# Varying an antibody against acylphosphatase

One aspartate on a helix of acylphosphatase from Clupeocephala meets three side chains of the starting antibody Fv at once: two tyrosines and an arginine. All structures here are modeled, and every effect on binding is an estimate that no experiment has tested.

Target: MSGGGGLCSVDFEIFGHVQGRYSYTEREGLKLGLVGWVKNTNKGTVVGQVQGPEDQVREMKVWLSKEGSPSSRITRAVFTNEHDIPRLEISGFGTRF

Starting design: VH: QVQLQESGPGLVKPSETLSLTCTVSGFSVSSNSWHWVRQAPGKGLEWLGVIYSVGRKYYNTPFTSRLTISVDTSKNQFSLKLSSVTAADTAVYYCARSSRNAFDHWGQGTLVTVSS VL: EIVLTQSPDFQSVTPKEKVTITCRASQSVYRDLHWYQQKPDQSPKLLIKHADELASGIPSRFSGSGSGTDFTLTINSLEAEDAATYYCQQRLYLPLTFGQGTKLEIK

Numbering is sequential along each chain. Antibody residues are marked heavy or light; the rest belong to the target. Each step mutates the parent, the best design so far.

## Step 1: heavy S31Y+Y52H+V54I

Heavy S31 in CDR-H1 shares a backbone hydrogen bond with target G6. In CDR-H2, heavy Y52 lies against E54 and D55, and heavy V54 against P53. The variant comes out behind in the prediction. It has no reliable pose, leaving the cause unclear.

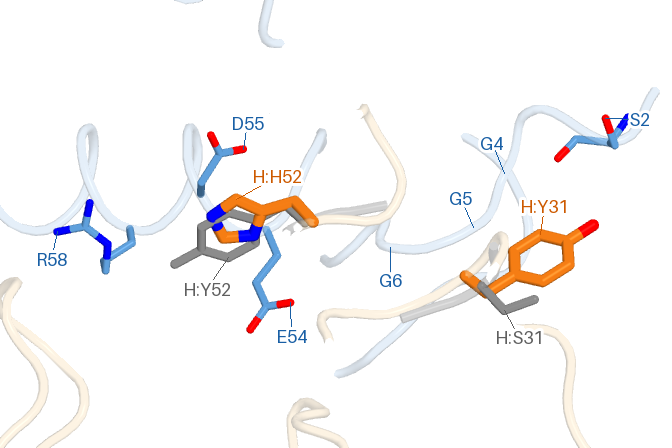
Heavy Y52H+S31Y overlaid on the parent's pose near target G6, E54 and D55, with old side chains gray, new ones orange and target residues blue. The close-ups each come from a single predicted structure, whose polar contacts are dashed; the description keeps to bonds found in a majority of the models.

## Step 2: heavy Y52I+R56S+R100K

Heavy Y52 covers target E54 and D55, while heavy R56 and heavy R100 form salt bridges with D55 and E82, respectively. The prediction puts this combination far behind. No dependable pose emerges; serine's inability to replace a salt bridge may contribute.

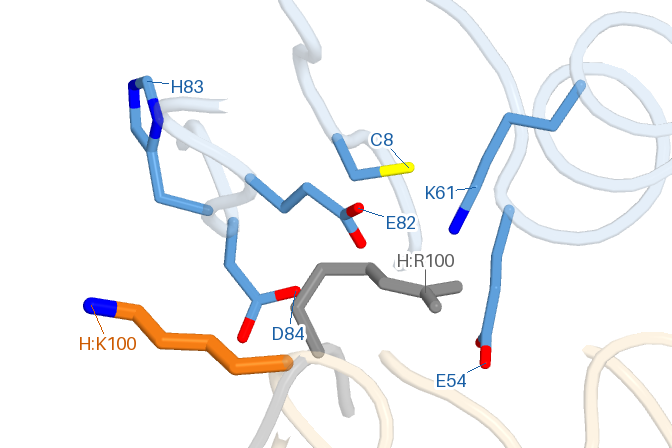
Heavy R100K overlaid on the parent's pose near target E82, H83 and D84.

## Step 3: heavy S99V

Valine replaces heavy S99, a CDR-H3 residue that grazes target D84. This mutation comes out far behind in the prediction, without a convincing pose. The branched side chain may fit poorly in this parent's loop.

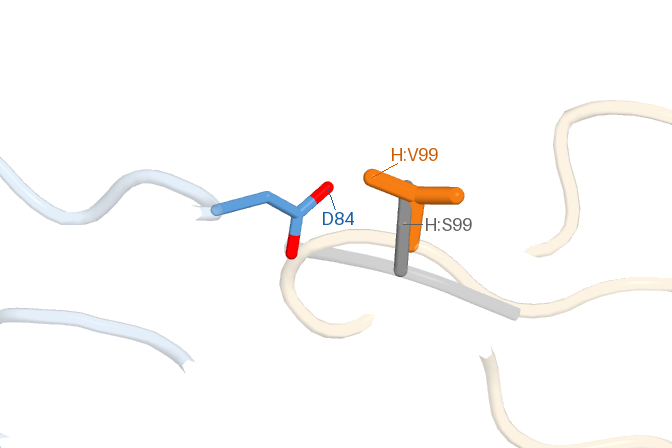
Heavy S99V overlaid on the parent's pose beside target D84.

## Step 4: heavy N101S + light L92F

Heavy N101 has no lasting target contact. Light L92 in CDR-L3 rests on target K61 and V62, and its backbone bonds to R58. The pair comes out ahead in the prediction and becomes the parent.

Light F92 lacks that bond here but keeps the packing and reaches F79, while heavy S101 stays unengaged. The larger ring plausibly buries more nonpolar surface, although neither mutation is tested alone.

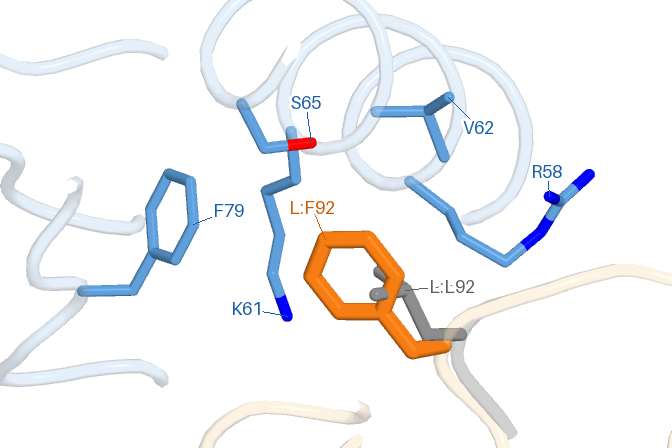
Light L92F among target K61, V62 and F79.

## Step 5: heavy S31D+R56I

Heavy S31 bonds to the target G6 backbone; heavy R56 pairs with D55 and leans on Q56. In the prediction, the variant falls far behind and cannot be placed reliably. Removing a positive charge and adding a negative one probably suits this acidic surface poorly.

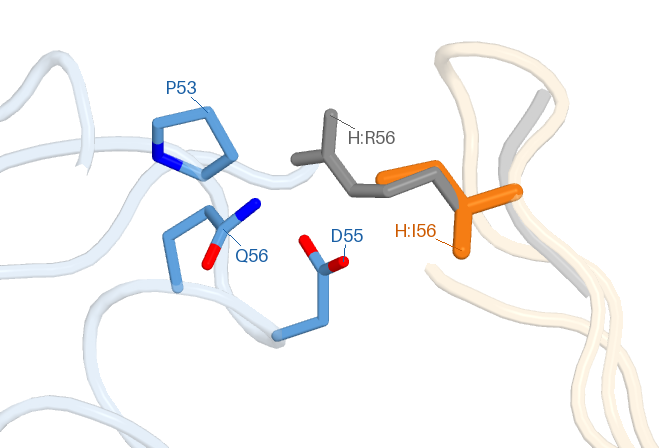
Heavy R56I overlaid on the parent's pose near target D55 and Q56.

## Step 6: heavy S31D+S33N+F103L

Heavy S31 and heavy S33 hydrogen-bond to target G6 and E54, respectively, whereas heavy F103 makes no persistent contact. These mutations come out far behind in the prediction. With the pose uncertain, disturbed bonding to E54 and altered loop support are both possible causes.

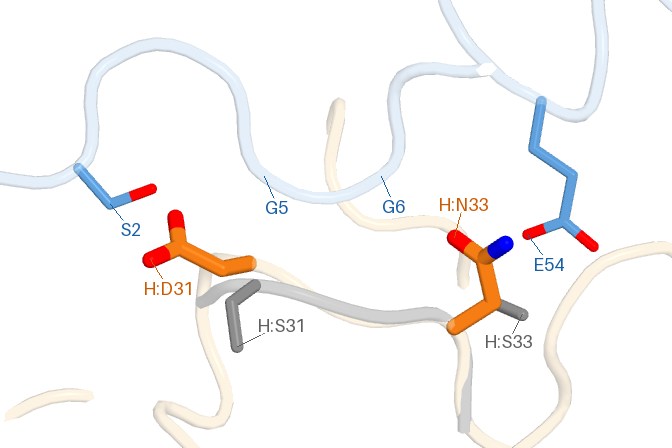
Heavy S31D+S33N overlaid on the parent's pose near target G6 and E54.

## Step 7: heavy R100G + light Y30V+F92W

Heavy R100 lies along target E82 to D84. Light Y30 in CDR-L1 covers S65, A77 and F79, and light F92 covers K61, V62 and F79. The prediction leaves the variant far behind, with no trustworthy pose. Shrinking two large side chains likely sacrifices packing, and tryptophan may crowd its site.

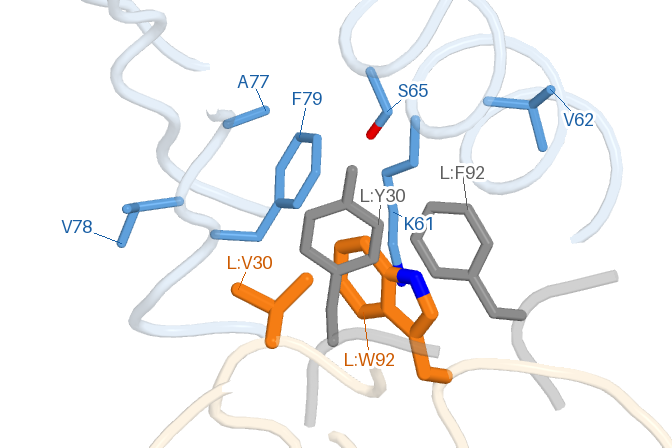
Light F92W+Y30V near target V62, S65, A77 and F79.

## Step 8: heavy R56S

Only heavy R56 changes, giving up the side chain that meets target D55 and Q56. Serine comes out far behind in the prediction and yields no settled pose. This isolates the arginine's value, which probably lies in having both the reach and the charge to engage D55.

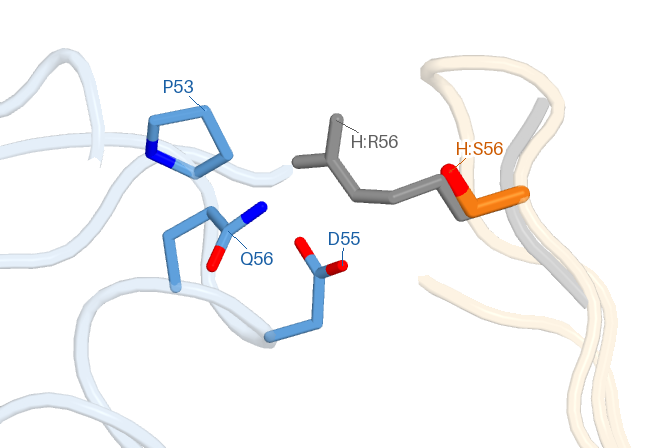
Heavy R56S overlaid on the parent's pose near target D55 and Q56.

## Step 9: light Y30W+H50G+L94H

Light Y30 sits on target S65, A77 and F79, light H50 brushes E82, and light L94 rests against R58. The trio lands far behind in the prediction. Packing may suffer at either end of the light-chain contact, but the pose is too uncertain to tell.

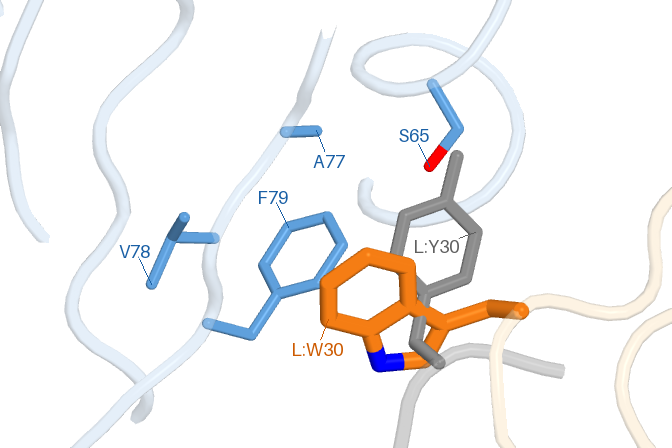
Light Y30W beside target S65, A77 and F79.

## Step 10: heavy S31R+S53D + light D32N

Heavy S31 and heavy S53 bond to the target backbone at G6 and G5. Light D32 forms a salt bridge with K61, close to the like-charged E82. This variant comes out behind in the prediction.

The antibody adopts a different pose: heavy D53 pairs with R58, light N32 bonds to the G33 backbone, and heavy R31 finds no stable partner. These contacts apparently fail to repay those surrendered.

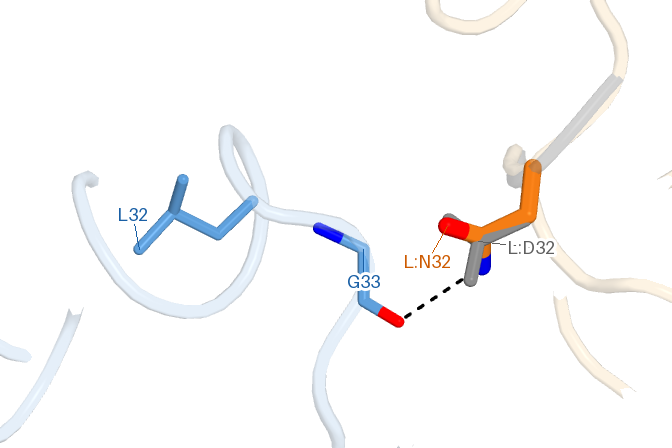
Light D32N near target L32 and G33, with the parent overlaid on the new pose.

## Step 11: heavy S30R+Y52A+Y58K

Heavy Y52 lies against target E54 and D55, while heavy S30 only skims G5 and heavy Y58 skims D55. The prediction puts the variant ahead, so all three mutations carry forward.

Heavy A52 still touches D55, but neither new basic residue holds a steady contact. Heavy R56 switches its salt bridge from D55 to E59, light R91 gains one with D55, and the bonds from heavy S31 and heavy S53 disappear. Less bulk and more positive charge may together suit the acidic helix.

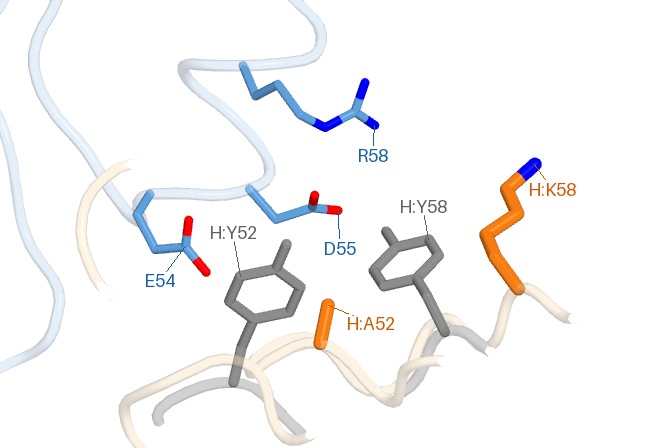
Heavy Y52A+Y58K near target E54, D55 and R58.

## Step 12: light A51G

Glycine removes the methyl group of light A51, a CDR-L2 residue without sustained target contact. The two designs come out about level in the prediction, and the parent stays. Glycine is equally unengaged, which probably explains the indifference.

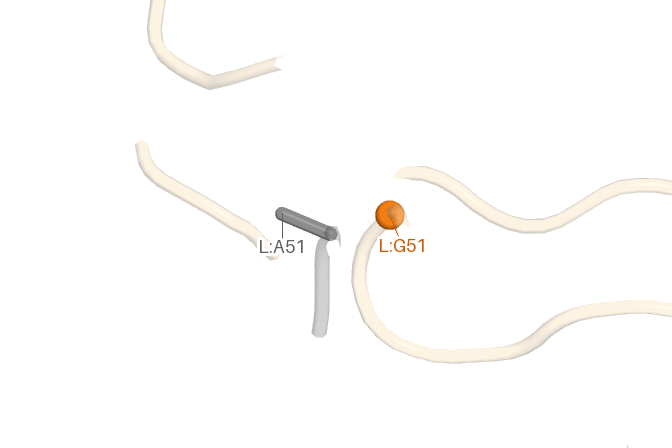
Light A51G, with no target residue close enough to draw.

## Step 13: heavy N32H + light H50Y+Y93Q

Heavy N32 bonds to the target G6 backbone, light H50 brushes E82, and light Y93 contacts V62 and K66. In the prediction, the combination comes out behind.

Heavy H32 keeps the G6 bond and light Y50 adds one to E82. Light Q93 bonds to K66 but lacks the ring's packing, while light R91 loses D55 and light F92 loses R58 and S65. The losses along CDR-L3 seem to outweigh the gains.

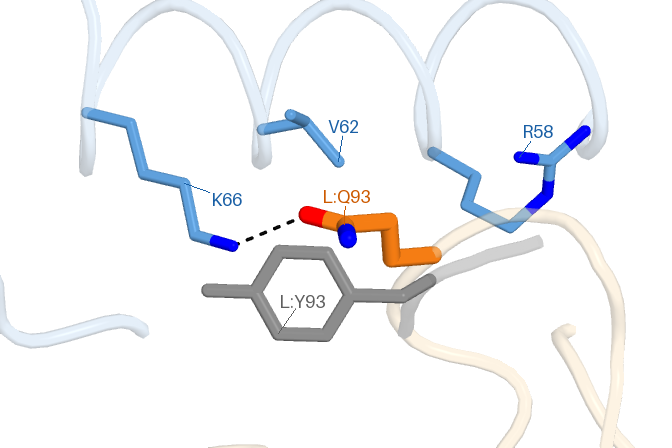
Light Y93Q near target V62 and K66.

## Step 14: heavy A52R+S53I

Heavy A52 sits against target D55, and heavy S53 just reaches P53. Enlarging both leaves the design behind in the prediction. Heavy R52 lies on P53 rather than pairing with D55, and heavy I53 holds no contact. Positive charge presumably needs suitable geometry to help.

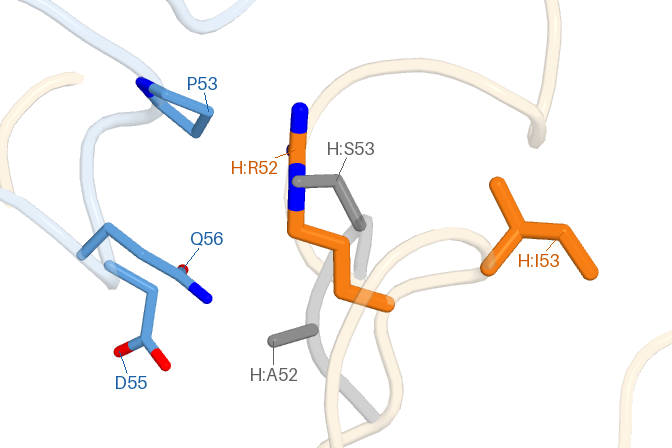
Heavy A52R+S53I near target P53 and D55.

## Step 15: heavy S99V

In the current parent, heavy S99 hydrogen-bonds to target D84. Valine comes out ahead in the prediction and is retained.

Heavy V99 only grazes E54 and D84, but heavy R56 returns from E59 to D55, and light R91 trades D55 for E82, despite approaching the positive K61. The benefit may therefore be indirect. The same mutation falls far behind in step 3, so its effect depends on the surrounding sequence.

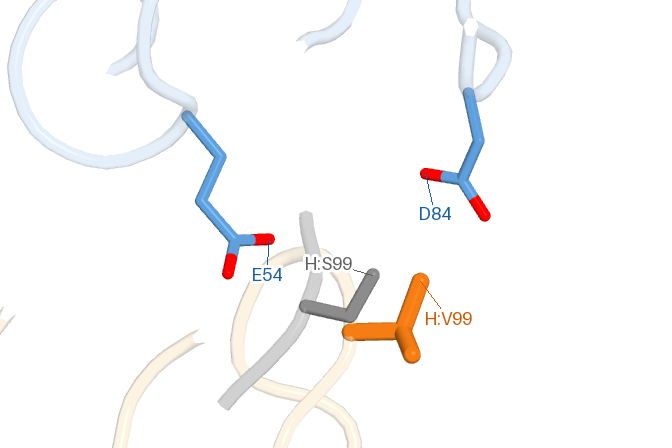
Heavy S99V near target E54 and D84.

## Step 16: heavy S31D+R100S + light L94S

Heavy R100 spans target C8, E54, E82 and H83 and forms a salt bridge with D84. Heavy S31 skims G5 and G6, and light L94 rests on R58. The prediction places this variant far behind.

Heavy S100 retains only E82 packing and a backbone bond to E54, heavy D31 and light S94 make glancing contacts, and light R91 loses E82. The shorter side chains probably leave too much surface uncovered.

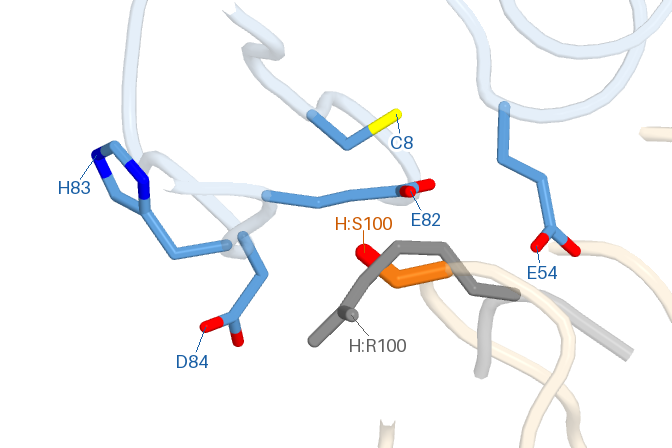
Heavy R100S among target C8, E54, E82, H83 and D84.

## Step 17: heavy V99F + light L94F

Phenylalanine replaces both heavy V99, which grazes target E54 and D84, and light L94, which meets R58. The pair comes out far behind in the prediction. No credible pose results; either ring may be too bulky.

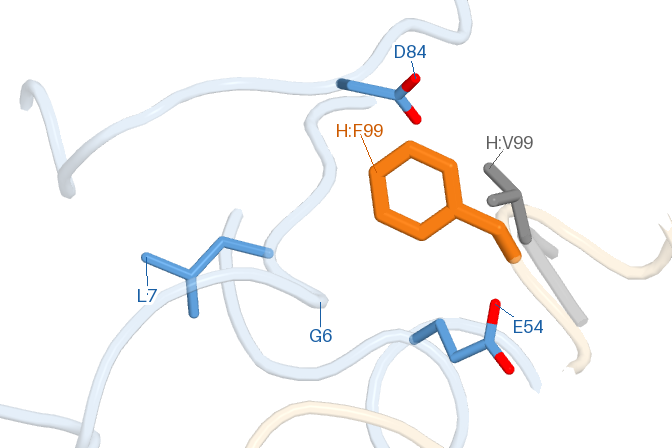
Heavy V99F near target E54 and D84.

## Step 18: light Y30D+L94V

Light Y30 covers target S65, A77 and F79, and light L94 lies along R58. This variant finishes far behind in the prediction.

Light D30 still touches F79 and pairs with K61, but light D32 loses its own K61 bridge, and light V94 scarcely reaches R58. A relocated salt bridge likely cannot compensate for reduced packing.

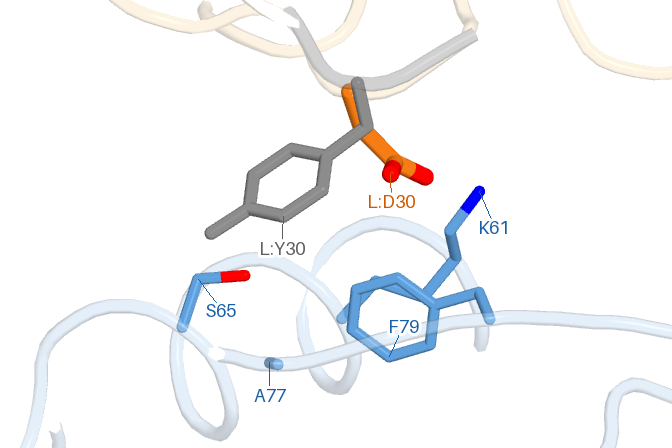
Light Y30D near target K61, S65, A77 and F79.

## Heavy S30R+Y52A+Y58K+S99V+N101S + light L92F

The best design combines steps 4, 11 and 15, and comes out far ahead of the start in the prediction, with a confidently modeled interface.

Final design: VH: QVQLQESGPGLVKPSETLSLTCTVSGFSVRSNSWHWVRQAPGKGLEWLGVIASVGRKKYNTPFTSRLTISVDTSKNQFSLKLSSVTAADTAVYYCARSVRSAFDHWGQGTLVTVSS VL: EIVLTQSPDFQSVTPKEKVTITCRASQSVYRDLHWYQQKPDQSPKLLIKHADELASGIPSRFSGSGSGTDFTLTINSLEAEDAATYYCQQRFYLPLTFGQGTKLEIK

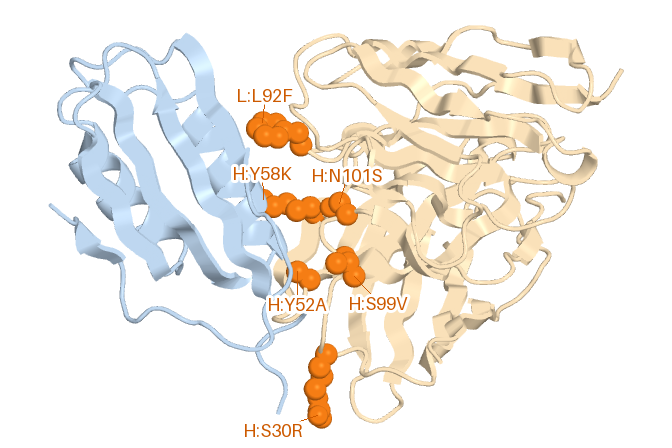
The final complex, with the target pale blue, the antibody pale orange and side chains that differ from the start as orange spheres.

## What this target wants

The predictions favor long, positive side chains facing the target's acidic patches: heavy R56 at D55, heavy K58 at E59, heavy R100 at D84 and light R91 at E82. Of these, only heavy R56 is tested alone. Light D32 supplies the opposite charge for K61.

They also favor aromatic rings at light 30, 92 and 93 over the surface formed by V62, S65, A77 and F79, with leucine at light 94 against R58. Alanine suits heavy 52 alongside its companion mutations, and valine suits heavy 99 only in the later background.

The changes to avoid, judging mostly from combined mutations, are shortening heavy R56 or heavy R100, replacing light Y30 or light L94, and exchanging broad packing for an isolated polar contact.